Mutating a minibinder against ribosomal protein bS20

The binder covered a mostly helical surface of small ribosomal subunit protein bS20 from an Omnitrophica bacterium, where lysines and arginines surround a patch of leucines and other nonpolar residues. All structures and outcomes here were computed, and none was checked by experiment.

Target sequence: MANRRQAIKKIRVDRRRTERNRAVQSQVKTFARKLNAFLAQKNYEEAAKTAPLLFSKLDKAVKKGALHPNNASRHKSRLQKKLNSLKQTPAPSTTQS

Starting binder, 91 residues: MDEEEKEEYEIILSLQENAIEALDNKEVLIAIAILEIIIIKLYILGDDELADAYDRIIDYLEENGELSPKQLKYLKKAFKKIEKIFKKKYQ

The binder's helix 1 lay along target K29, R33 and N36, helix 2 crossed the nonpolar patch, and helix 3 faced target R74, R78 and K82. Each trial mutated the reference, meaning the best design so far, which at first was the starting binder. All mutations refer to the binder.

Trial 1 combined I37W and I58Y. In helix 2, I37 had packed against target A32 and L35, while I58 in helix 3 had leaned on target R78. Predicted binding was greatly reduced. No reliable pose emerged. Two bulky rings may have crowded the interface, but their effects could not be separated.

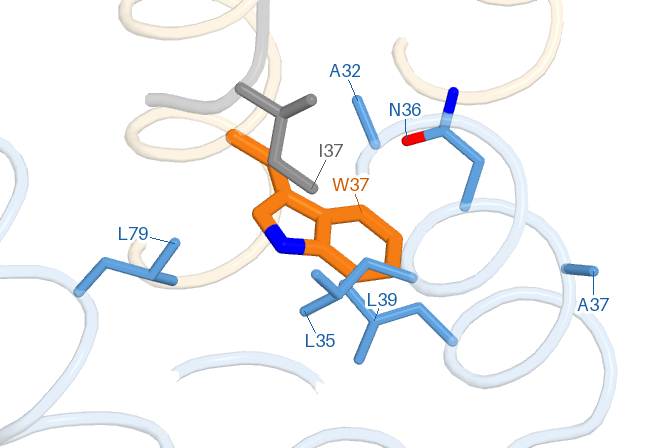
I37W near target A32, L35 and L39, with the old side chain gray, the new one orange and target residues blue. Dashes in these pictures mark polar contacts in a single prediction; the description keeps to bonds found in a majority of the models.

Trial 2 paired E7H in helix 1 with E36R in helix 2. E7 had formed a salt bridge with target K29. E36 had hydrogen bonded to target H75, formed a salt bridge with R78 and packed against both and L79. The result was a large reduction in predicted binding, and the binder could not be placed with confidence. Removing two acids and setting an arginine opposite target R78 probably suited this basic surface poorly.

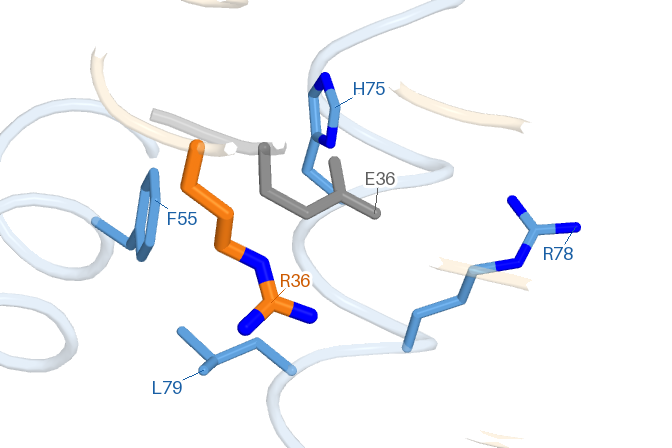
E36R beside target H75, R78 and L79.

Trial 3 made I30L and E36L, both in helix 2. I30 had rested on target K42, Y44 and L86, and E36 on target H75, R78 and L79. Predicted binding was sharply reduced, with no dependable pose. Leucine can supply neither the hydrogen bond nor the salt bridge of E36, a plausible cause, although this trial alone could not clear I30L.

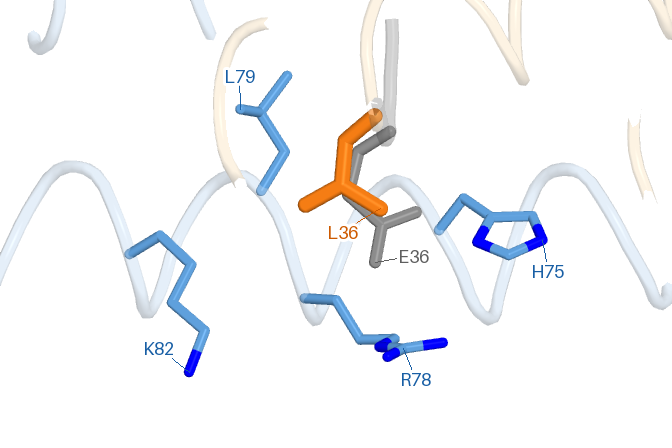
E36L with target H75, R78, L79 and K82.

In trial 4, I30L came with S14N in helix 1. S14 had hydrogen bonded to target N36, and I30 had touched target K42, Y44 and L86. This left predicted binding essentially unchanged, and the reference stayed. N14 found no lasting contact, and L30 packed on target L39 instead. Binder N18 lost its hydrogen bond to target N36, binder I11 left target R33, and binder I37 traded target A32 for N36. These contacts seemed adjustable, and the tolerance of I30L here pointed to E36L as the main problem in trial 3.

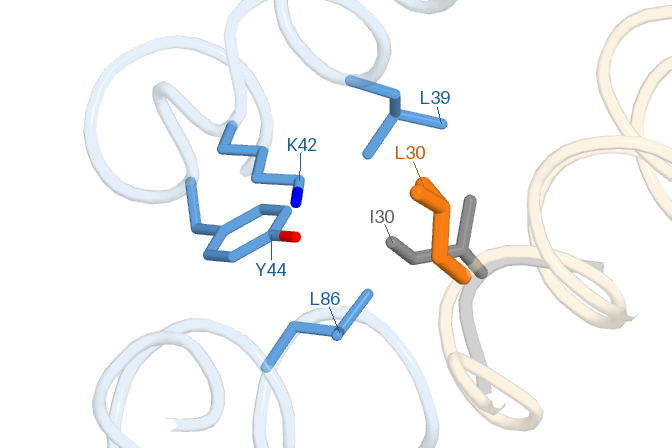
I30L among target L39, K42, Y44 and L86.

Trial 5 introduced E8D in helix 1 and K41D in helix 2. E8 had packed against target K29, and K41 against target A32. Predicted binding was heavily reduced, even though D8 formed a salt bridge with target K29. D41 had no stable partner, and binder I40 lost contact with target H75. Aspartate is short and a poor helix former, so lost packing or weakened helices may have outweighed the new charge pair.

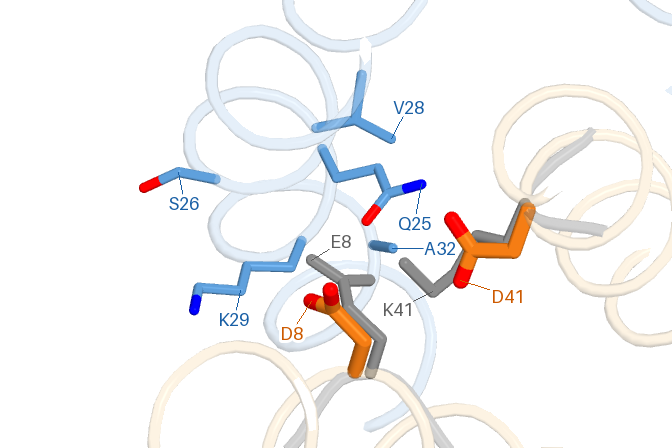
E8D and K41D facing target Q25, V28, K29 and A32.

Trial 6 tested E36K with E62Q. E36 had engaged target H75, R78 and L79, while E62 in helix 3 had packed on target R78 and formed a salt bridge with K82. A steep reduction in predicted binding followed, and the pose was uncertain. Reversing one charge and neutralizing another likely left target R78 and K82 short of acidic partners.

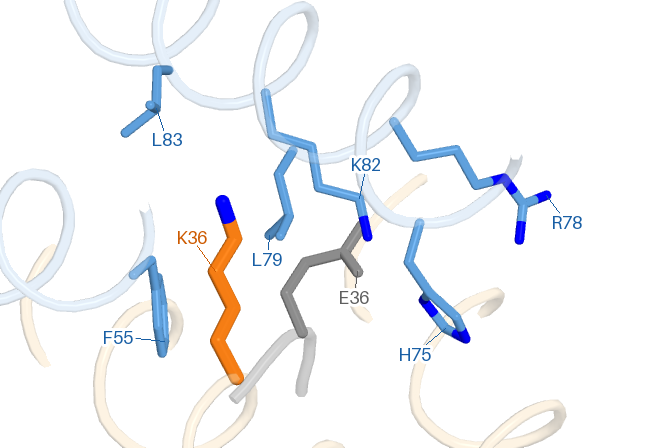
E36K near target H75, R78, L79 and K82.

Trial 7 joined I30K to E36D. I30 had sat against target K42, Y44 and L86, and E36 had linked target H75 and R78. Predicted binding was again greatly reduced, with no trustworthy placement. Aspartate kept the charge but may have lacked glutamate's reach. Equally, K30 may have been unwelcome beside target K42 and L86.

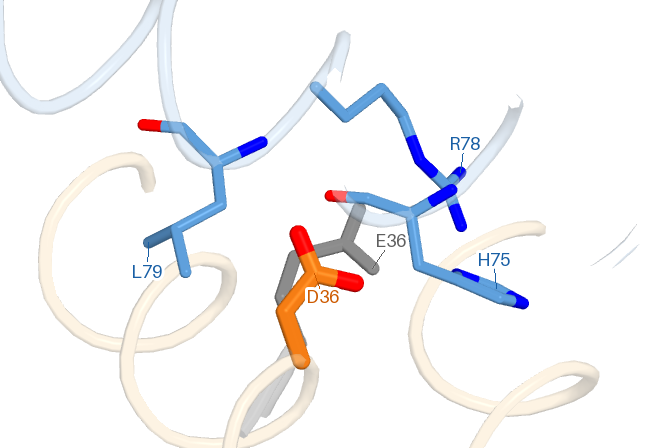
E36D, overlaid on the reference pose, with target H75, R78 and L79.

Trial 8 mutated helix 3 with D48L and D55T. D48 had made no persistent target contact, whereas D55 had formed salt bridges with target R74 and R78 and packed on H75. The pair reduced predicted binding by a wide margin and gave no reliable complex. Losing the acid between two arginines was the likelier cause, though D48L might have disturbed the binder itself.

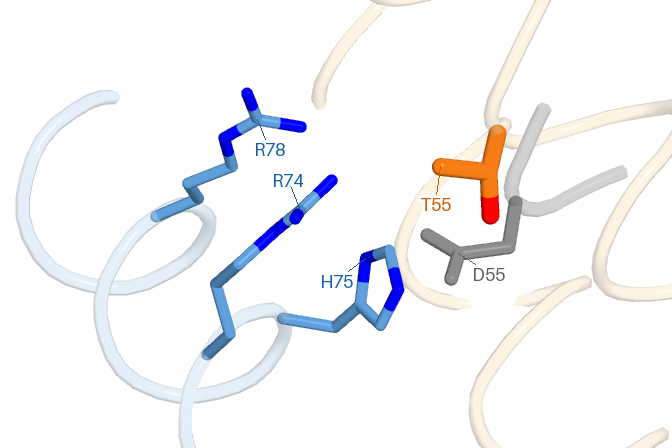
D55T opposite target R74, H75 and R78.

Trial 9 combined E36K with Y43A, also in helix 2. E36 had contacted target H75, R78 and L79, and the Y43 ring had covered target L67, N71 and H75. Predicted binding was severely reduced, and the pose could not be settled. Lysine presumably repelled target R78 while alanine gave up the ring's packing.

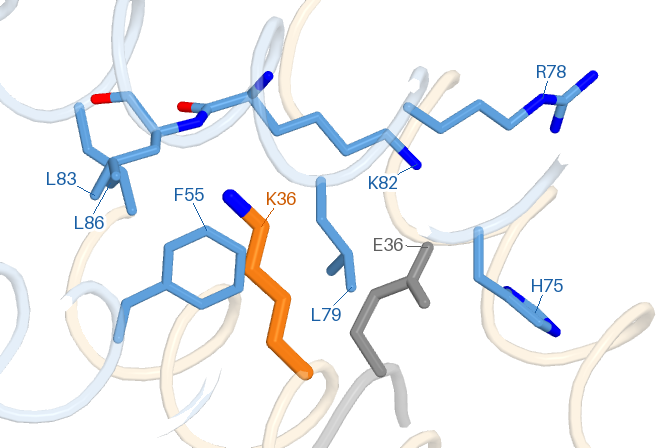
E36K alongside target H75, R78 and L79.

Trial 10 brought together Y43K and I58E. Y43 had lain on target L67, N71 and H75, and I58 on target R78. Here the reduction in predicted binding was large, with no credible pose. Glutamate could in principle pair with target R78, so suspicion fell more on exchanging an aromatic ring for a positive charge, though neither mutation was tested alone.

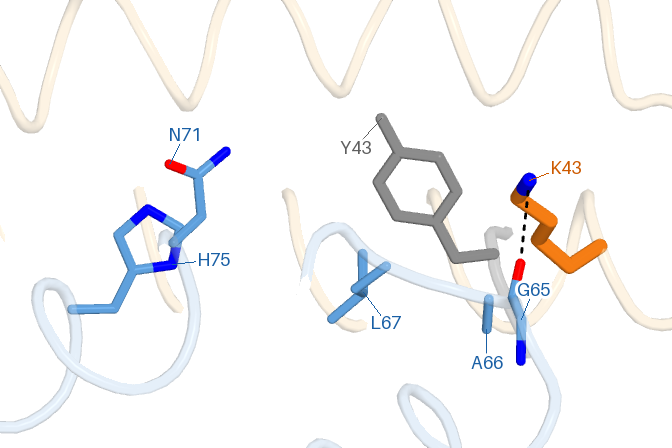
Y43K near target L67, N71 and H75.

Trial 11 made I11L in helix 1 and I58T in helix 3. I11 had packed against target K29 and R33, and I58 against target R78. Predicted binding was improved, and this design became the reference. L11 kept both contacts and added target A32. T58 only grazed target R78, which gained a salt bridge from binder E62. Binder E4 lost its packing on target R22, as did binder K41 on target A32. Leucine may have fitted its site better, or the smaller threonine may have made room for the new charge pair.

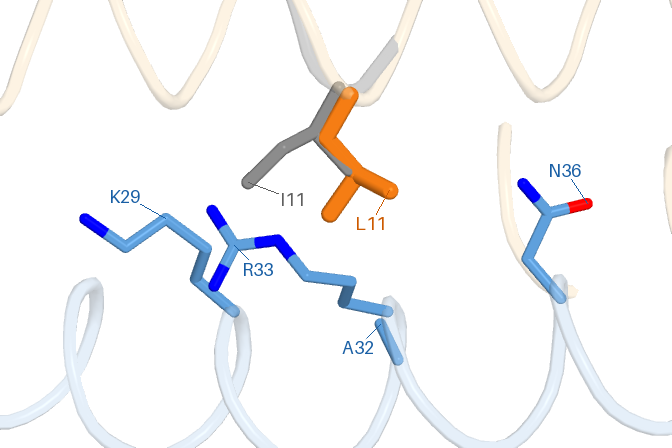
I11L with target K29, A32, R33 and N36.

Trial 12 shortened side chains with L29V in helix 2 and E62D in helix 3. L29 had packed on target K82 and L86, and E62 had formed salt bridges with target R78 and K82. Predicted binding was about the same, so neither mutation was kept. V29 held both contacts, D62 paired only with target K82, and binder I30 lost target K42. The bridge from position 62 to target R78 therefore looked dispensable, weakening that explanation for trial 11.

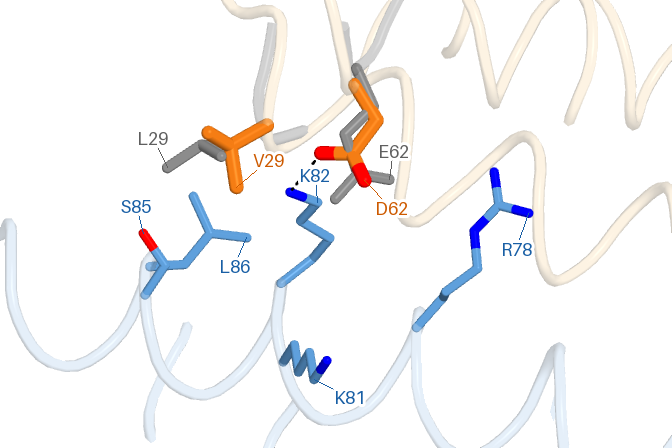
L29V and E62D facing target R78, K82 and L86.

Trial 13 paired I40L in helix 2 with F79Y in helix 4. I40 had packed against target L58 and H75, while F79 had no regular target contact. The mutations improved predicted binding, and both passed into the new reference. L40 kept the same partners, and Y79 still had none. Binder I34 regained packing on target L39, while binder Y43 lost target H75. Leucine's different branching may have seated helix 2 better, but an indirect effect of Y79 remained possible.

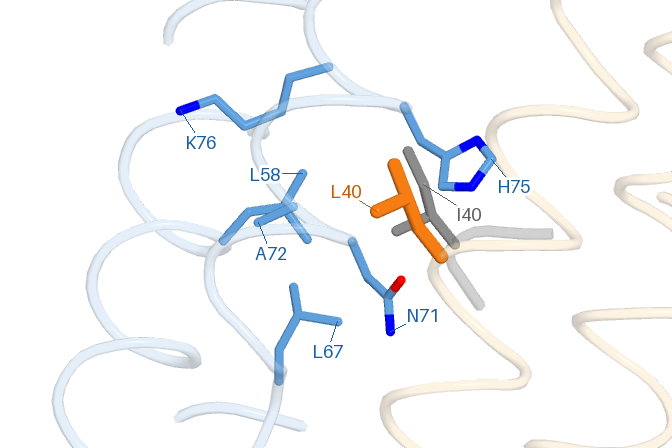
I40L among target L58, L67, A72 and H75.

Trial 14 combined E8D with E63N in helix 3. E8 had rested on target K29, and E63 had no consistent partner on the target. Predicted binding was strongly reduced. The binder shifted, D8 formed a salt bridge with target K29, and N63 remained unengaged. Binder E7 lost its packing on target K29, while binder E36 and I37 gained packing on target H75 and A32, respectively. The contacts did not explain so large a loss, but its recurrence after trial 5 implicated E8D.

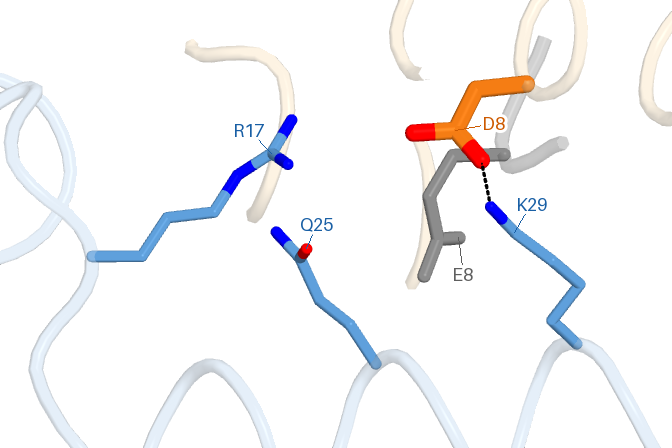
E8D near target Q25 and K29.

Trial 15 tried L29V with K41M. L29 had touched target K82 and L86, and K41 had only brushed target Q25, V28, K29 and A32. Predicted binding was reduced. V29 kept its partners, and M41 just skimmed target A32. Binder Y43 regained target H75, but binder I30 and I34 lost target K42 and L39, respectively. Since L29V had been tolerated in trial 12, K41M or the combination was the likelier cause.

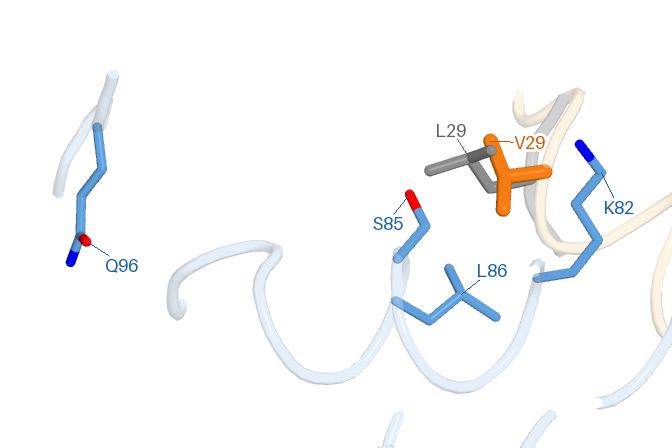
L29V beside target K82, S85 and L86.

Trial 16 made E27L, in the loop before helix 2, and Y74L in helix 4. E27 had formed a salt bridge with target K42, and Y74 had no sustained target contact. Predicted binding was greatly reduced, and no convincing pose remained. The salt bridge may have anchored this edge of the interface, or Y74 may have supported the binder's fold.

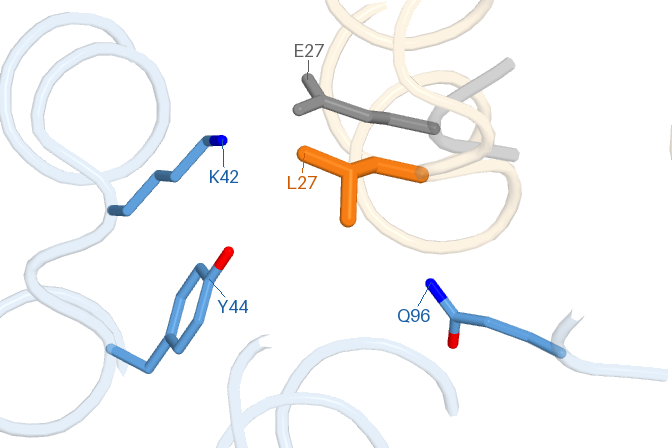
E27L, overlaid on the reference pose, near target K42 and Y44.

The best design was that of trial 13, carrying I11L, I40L, I58T and F79Y. Its predicted binding was greatly improved over the start, and its interface was modelled with confidence.

Final binder: MDEEEKEEYELILSLQENAIEALDNKEVLIAIAILEIIILKLYILGDDELADAYDRITDYLEENGELSPKQLKYLKKAYKKIEKIFKKKYQ

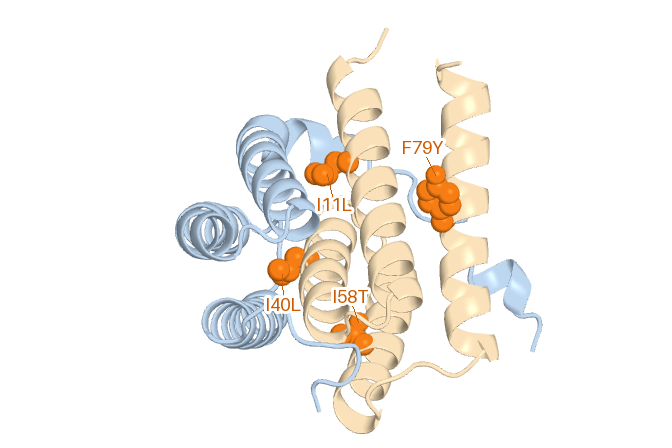
The final complex, with the target pale blue, the binder pale orange and side chains that differ from the start as orange spheres.

The predictions favored a nonpolar helix 2 supported by well-placed acids. Binder E36, between target H75 and R78, appeared the most demanding position: every design that replaced it, even with aspartate, lost a dependable pose, although each carried a second mutation. The favored designs also kept binder D55 and D59 facing target R74 and R78, an acid at 62 facing target K82, E27 facing target K42, and glutamates at 7 and 8 beside target K29.

For packing, the predictions favored leucine at binder 11 against target K29, A32 and R33, leucine at 40 against target L58 and H75, isoleucine at 37 by target L35, and tyrosine at 43 over target L67 and N71. Modest aliphatic swaps at binder 29 and 30 could be tolerated, as could losing the hydrogen bonds to target N36. With the caution that mutations always came in pairs, the predictions argued against removing acids from this basic surface, lysine at binder 30 or 43, aspartate at 8, replacing K41, and large rings at 37 and 58.